Scientist: The target is the addiction module toxin RelE, from Bacteria candidate phyla: MYELRFHPQVDKELGDLPKLARQATKKIHFPKIASSPFEASKPLSGPRRKFRKYVFSHKGVSYRIVYEIDRDVEVVYVLMVGKREGFYERLKRRVKGG

The starting nanobody, numbered sequentially like the target, is: QVKLEESGGGLVQAGGSLRLSCAASGSISDIYIMGWFRQAPGKEREFVADIFVGGGKTYYADSVKGRFTIYRDNYKNTVYLQMNSLKPEDTAVYYCNARGLFETERYWGQGTQVTVSS

Predicted starting complex, target first:
């Protein structure tokens, strides 16, 4: 079971989610990622392929969690969480130059 | 390329303290995580502590929590590991590690020996 570690901006992004979506993220989706990080998601394409995208829906809204896996220490580094709208633009800024 | 230079290892009695340093140089602008790992003779390399560059958020292995503190000096691009209440089981080679946003490779330092005598 992988330990999750969160980019500092993820704390802010979780706080911006609706309360029930935040609870679902923390109680359902983060544990699912921790249990099976390779199976729960698909790699991003292109130069960001070391990152993986986990997608879920909550009350009709689609959300994304982007993370990378460090198999050597069994850690998942969670880089970003948010709604689908504007997600890739925010991801580009966080990942710089992509 | 990123270069990691470790210092501060040595011999210390149980209960003592040491501070390890790791200076990063080179193409460091895309590094987003720095950390420490250790490897004792005959054991697998294990995680000790991580720090996120942009916000200073930290994580620790359970075995060192409350005794070790990782912190970073942004102006020097240096990460530190303050090790207090050292035990003989903390004896290991300690490796600095860095992860970048665009590279799949991790960067490793050469390691610094910490020996805790009983």

All structures and binding outcomes here are computed predictions, not measurements.

In the first round, does mutating the binder's Tyr59 to Ile give stronger binding?

Colleague: No, predicted binding weakens greatly. Tyr59, in CDR2, packs against the target's Arg5 and hydrogen-bonds to the backbone of Phe6. Isoleucine is shorter and cannot make that bond, and the variant has no reliable modelled pose. The starting design remains the parent, the best so far.

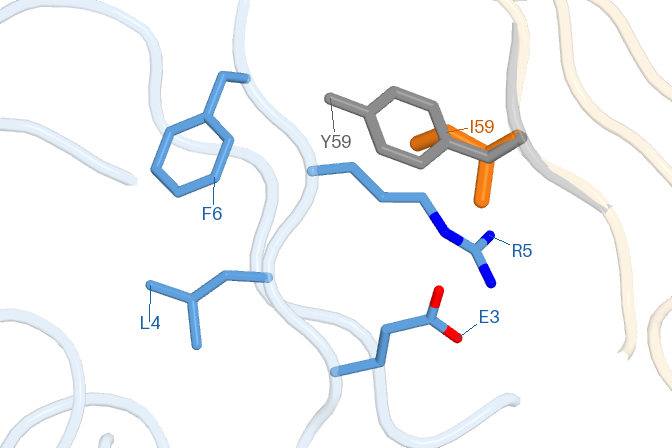
Tyr59 to Ile laid onto the parent's pose near the target's Arg5 and Phe6, with the old side chain gray, the new one orange and target residues blue. Each close-up shows one of several predicted models, with close polar atoms joined by dashes; the text goes by what most predictions agree on, which may be fewer bonds.

Scientist: What do Arg99 to Lys and Glu103 to Ser together do to complex formation?

Colleague: They are predicted to favour it, and this pair of CDR3 mutations gives the new parent. Lys99 keeps the salt bridges to the target's Glu68 and Asp70, without arginine's close approach to the like-charged Lys50. Ser103 preserves a backbone hydrogen bond to Lys50. The binder's Leu101 gains packing on Leu91, while its Phe102 loses Val95. Reduced repulsion may help, but neither mutation can be credited separately.

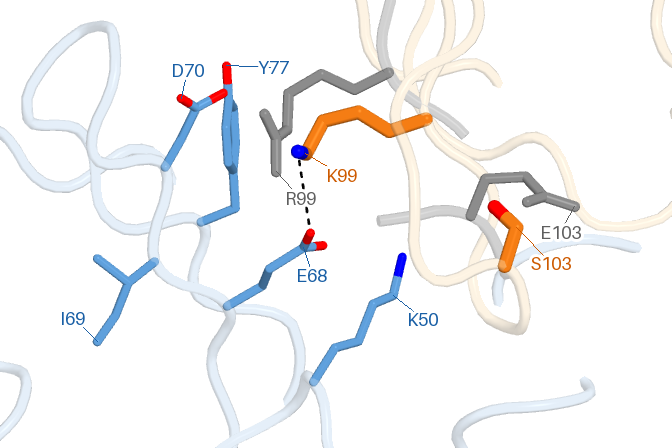
Arg99 to Lys and Glu103 to Ser, with the target's Lys50, Glu68, Asp70 and Tyr77.

Scientist: Does Tyr32 to Arg weaken the interaction?

Colleague: Yes, severely in the prediction, so the parent stays. Tyr32 in CDR1 hydrogen-bonds to the target's Glu68 and rests against Leu79 and Val95. Arginine could in principle pair with Glu68, but no dependable pose emerges. This partly hydrophobic spot probably suits a ring better than a charge.

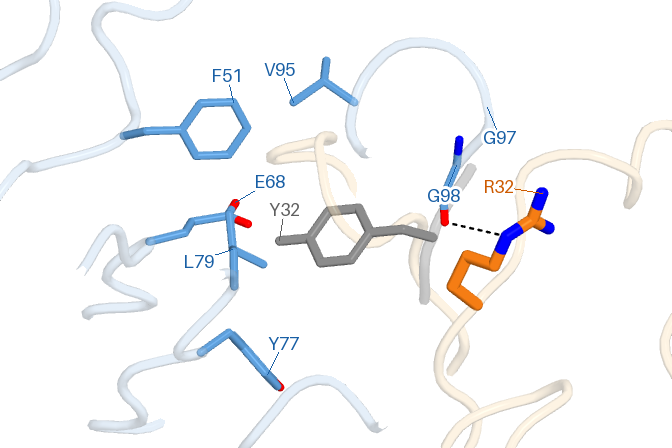
Tyr32 to Arg, with the target's Glu68, Leu79 and Val95.

Scientist: Is the Phe102 to Glu variant a worse binder than the parent?

Colleague: No, it's predicted to be better, and it becomes the parent. Phe102 in CDR3 only grazes the target's Arg48 and Lys92. Glutamate forms a salt bridge with Lys92, and the neighbouring binder residue Leu101 now packs on that lysine too. An acid seems a better match for these basic surroundings than an underused ring.

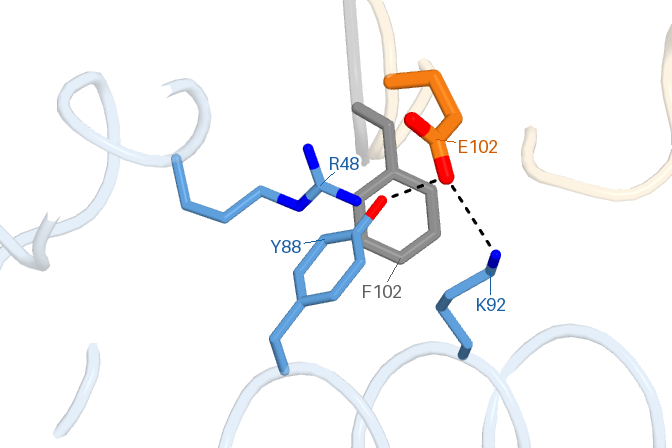
Phe102 to Glu, with the target's Arg48, Tyr88 and Lys92.

Scientist: Does Tyr59 to Met strengthen binding?

Colleague: No, modelled binding is far weaker, and the mutation is dropped. Methionine packs on the target's Arg5 and Val75, but the hydrogen bond to the Phe6 backbone disappears. Among other shifts, the binder's Phe47 loses Arg5 and its Arg106 loses a hydrogen bond to Tyr77. Hydrophobic packing alone apparently cannot replace tyrosine here.

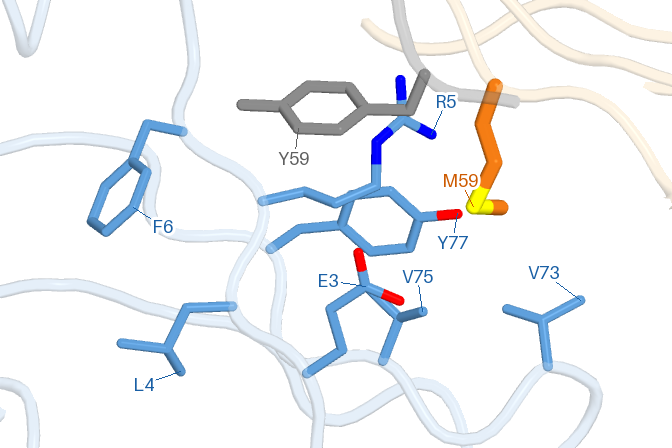
Tyr59 to Met, with the target's Arg5, Phe6 and Val75.

Scientist: How should Gly55 to Lys affect complex formation?

Colleague: It is predicted to leave it about the same, so the parent stands. Gly55 in CDR2 lies at the edge of the target's Pro8, and lysine adds packing there. Meanwhile, the binder's Phe52 loses contact with Arg5 and its Glu102 loses the bridge to Lys92, so gains and losses may cancel.

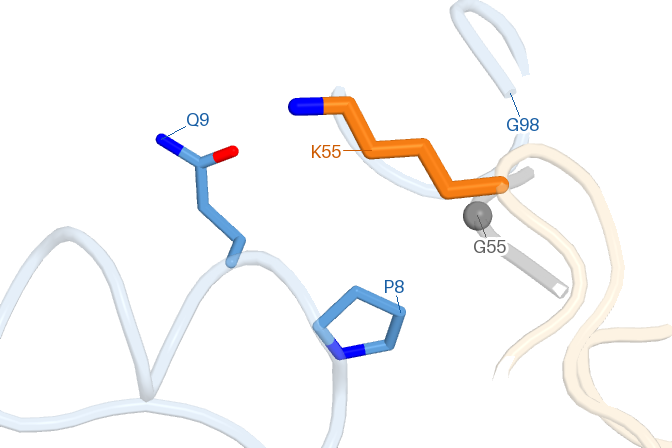
Gly55 to Lys, with the target's Pro8 and Gln9.

Scientist: Does Gly54 to Gln loosen the interaction?

Colleague: No, the interaction is predicted to tighten, and Gln54 is carried forward. This CDR2 glycine hardly reaches the target's Pro8. Glutamine extends to Val95 in the C-terminal helix, packing against it and hydrogen-bonding to its backbone. That extra reach plausibly explains the gain, which comes even though the binder's Glu102 loses its salt bridge to Lys92.

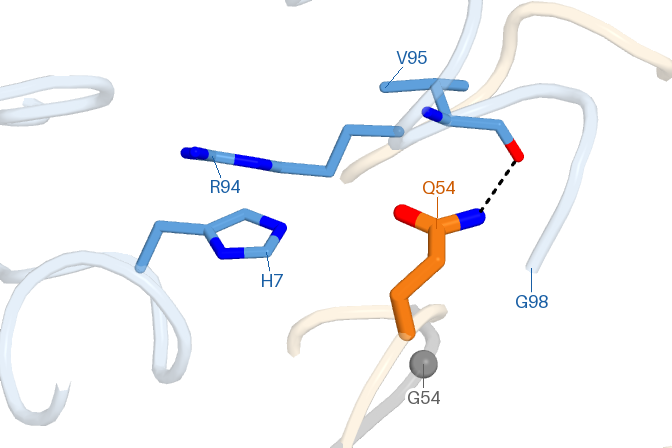
Gly54 to Gln, with the target's His7, Arg94, Val95 and Gly98.

Scientist: Is the Gly55 to Ser variant worse at binding?

Colleague: Yes, far worse by prediction, and we keep the parent. Glycine only brushes the target's Pro8, yet with serine the complex cannot be placed with confidence. The contacts don't explain this. The much larger lysine was tolerated, though before Gln54 arrived, so simple crowding is a doubtful explanation.

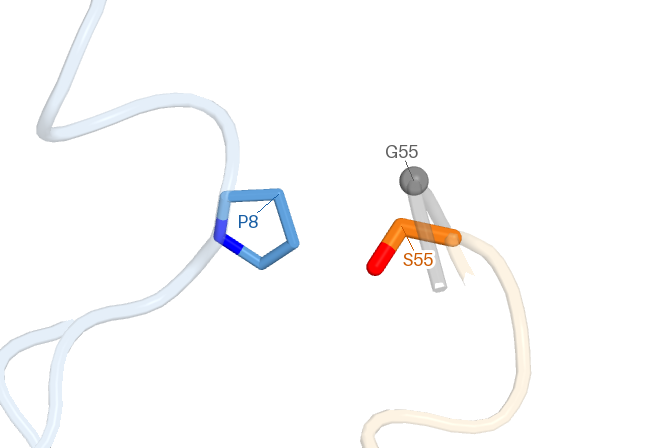
Gly55 to Ser, with the target's Pro8.

Scientist: Does Lys57 to Ile bring stronger binding?

Colleague: No, binding is expected to weaken sharply, so lysine stays. This CDR2 residue does three jobs on the target: it hydrogen-bonds to the Phe6 backbone, packs on Pro8 and forms a salt bridge with Asp11. Isoleucine retains only the packing, which suggests the charged tip supplies much of lysine's value.

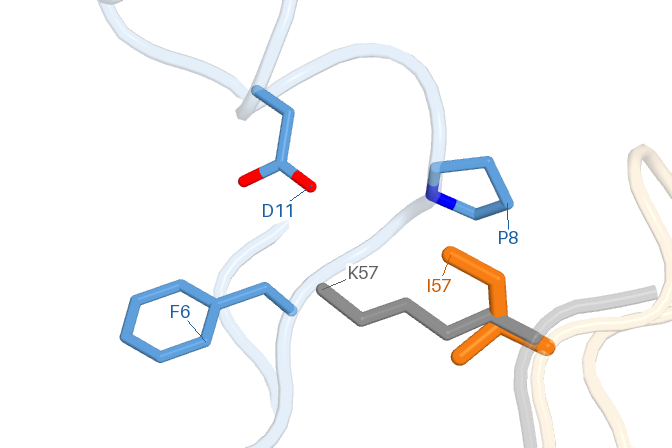
Lys57 to Ile, with the target's Phe6, Pro8 and Asp11.

Scientist: What is the forecast for complex formation with Tyr59 to Asp?

Colleague: It is predicted to be strongly disfavoured, leaving the parent unchanged. An acid beside the target's Arg5 might look attractive, but no trustworthy pose results. Considering isoleucine and methionine too, the likely need is a side chain that both lies along Arg5 and reaches the Phe6 backbone with a hydrogen-bond donor.

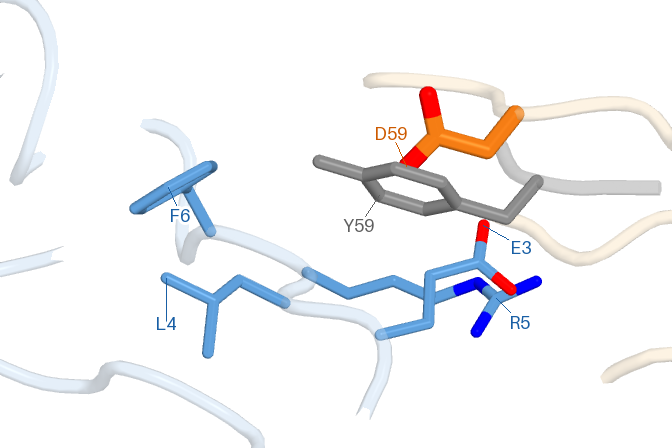
Tyr59 to Asp, with the target's Arg5 and Phe6.

Scientist: Does Tyr32 to Asp weaken the interaction?

Colleague: Yes, the modelled interaction is much weaker, and the parent is retained. Aspartate makes no steady target contact, giving up tyrosine's hold on Glu68, Leu79 and Val95. The pose shifts: the binder's Asp30 finds Lys96 and its Leu101 finds His7 and Tyr77, while its Asp50 lets go of Tyr77. Both charges fare badly at position 32, so the neutral, hydrogen-bonding ring probably matters.

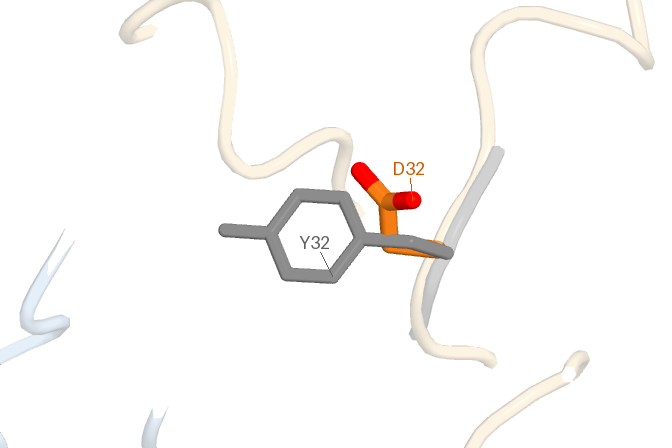
Tyr32 to Asp, with the old binder laid onto the new pose and no target residue close enough to draw.

Scientist: Is a variant with both Ser29 to Trp and Arg106 to Phe a poorer binder?

Colleague: Yes, far poorer in the prediction, and neither mutation is kept. Ser29 in CDR1 just skims the target's Val95 and Lys96. Arg106 in CDR3 forms a salt bridge with Asp70 and a hydrogen bond with Tyr77, which phenylalanine cannot reproduce. That loss is a plausible cause, but there is no convincing pose to inspect, and the bulky tryptophan could also be responsible.

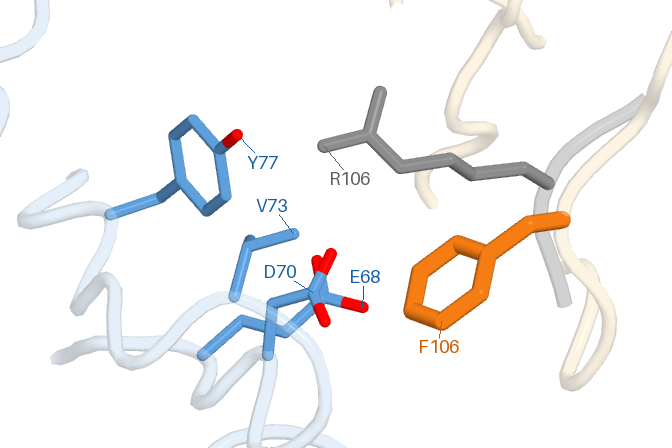
Arg106 to Phe, with the target's Asp70 and Tyr77.

Scientist: Does Ser29 to Leu, on its own, improve binding?

Colleague: No, predicted binding weakens, so serine stays. Leucine makes no more than serine's glancing contact with the target's Val95 and Lys96. The binder's Gln54 even gains a hydrogen bond to His7, so the contacts don't account for the decline. Perhaps a larger hydrophobic group is unhelpful where it finds little to pack against.

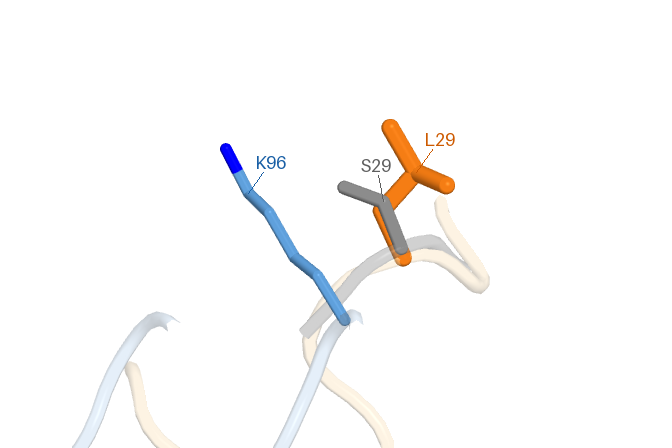
Ser29 to Leu, with the target's Lys96.

Scientist: What happens to complex formation with Ile33 to Leu?

Colleague: It is predicted to be favoured, and this variant becomes the parent. Both side chains at this CDR1 position pack on the target's Tyr77, so no new contact explains the gain. Leucine branches farther from the backbone and may simply fit the ring more comfortably.

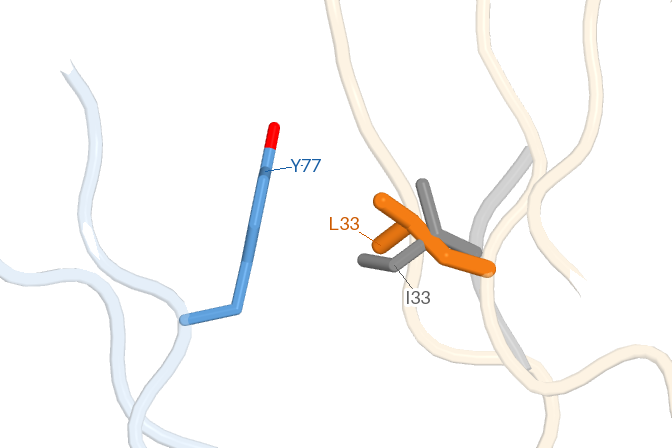
Ile33 to Leu, with the target's Tyr77.

Scientist: Do Lys99 to Arg and Glu105 to Gly together weaken the interaction?

Colleague: No, the computed interaction is essentially unaffected, and the parent holds. Arg99 keeps the salt bridges to the target's Glu68 and Asp70 and adds packing on Glu68. Glu105, also in CDR3, has no steady target contact, whereas Gly105 makes a backbone hydrogen bond to Lys50. Those additions bring no evident net benefit.

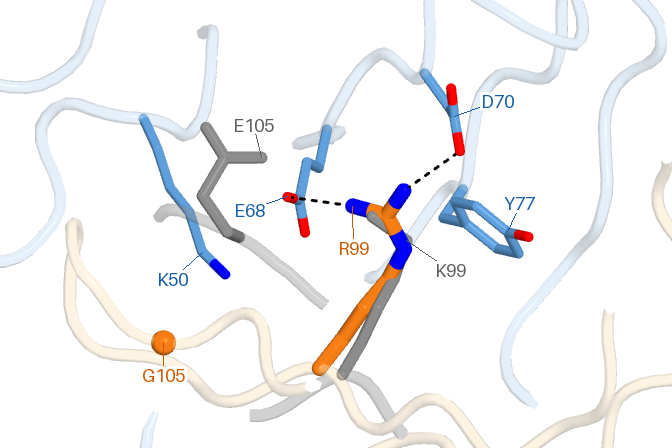
Lys99 to Arg and Glu105 to Gly, with the target's Lys50, Glu68, Asp70 and Tyr77.

Scientist: Is the Thr104 to Pro variant worse at binding?

Colleague: No, the two are predicted to be comparable, so threonine remains. Either residue at this CDR3 position makes only marginal contact with the target's Lys50. The loop seems to accept proline's rigidity without profiting from it.

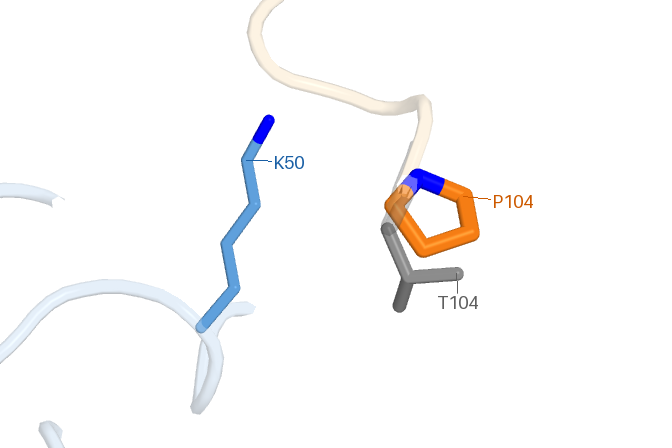
Thr104 to Pro, with the target's Lys50.

Scientist: Does Glu105 to Gly alone give stronger binding?

Colleague: No, predicted binding roughly matches the parent's, and the mutation is not adopted. Neither residue contacts the target steadily, and the bond to Lys50 seen alongside Arg99 is absent. Since Gly105 makes little difference with either residue at 99, lysine and arginine look about equally suitable there in this background.

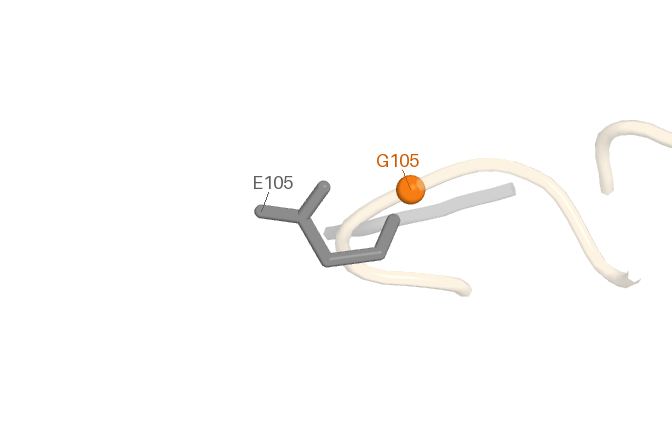
Glu105 to Gly, with no target residue close enough to draw.

Scientist: Which design comes out best overall?

Colleague: The one carrying Ile33 to Leu, Gly54 to Gln, Arg99 to Lys, Phe102 to Glu and Glu103 to Ser. It has a confidently modelled interface and is predicted to bind far better than the start: QVKLEESGGGLVQAGGSLRLSCAASGSISDIYLMGWFRQAPGKEREFVADIFVQGGKTYYADSVKGRFTIYRDNYKNTVYLQMNSLKPEDTAVYYCNAKGLESTERYWGQGTQVTVSS

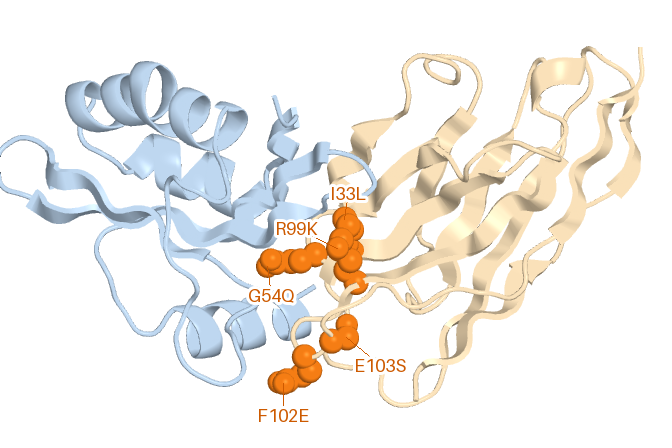
The whole final complex, with the target pale blue, the binder pale orange and side chains that differ from the start as orange spheres.

Scientist: So what does this target want from a binder?

Colleague: The predictions favour keeping three binder residues that combine packing with polar bonds: Tyr32 against the target's Glu68 and Leu79, Lys57 against Phe6, Pro8 and Asp11, and Tyr59 against Arg5 and Phe6. The acidic patch of Glu68 and Asp70 appears to suit a positive charge at binder position 99. Arg106 also pairs with Asp70, though it is never mutated alone. The binder's Phe37, Phe47, Asp50, Phe52 and Leu101 make further contacts, but their importance is untested.

Predicted gains come from leucine at 33 against the target's Tyr77, glutamine at 54, glutamate at 102, and Lys99 with Ser103 as a pair. Some partners shift along the way: in the final model, Gln54 packs on His7, Arg94 and Gly98, and Glu102 hydrogen-bonds to Tyr88. That argues for polar side chains with reach at those two positions more than for any one bond.

The changes tried at 104 and 105 matter little. The predictions advise against a charge at 32, isoleucine at 57, a non-aromatic replacement at 59, serine at 55 and added hydrophobic bulk at 29.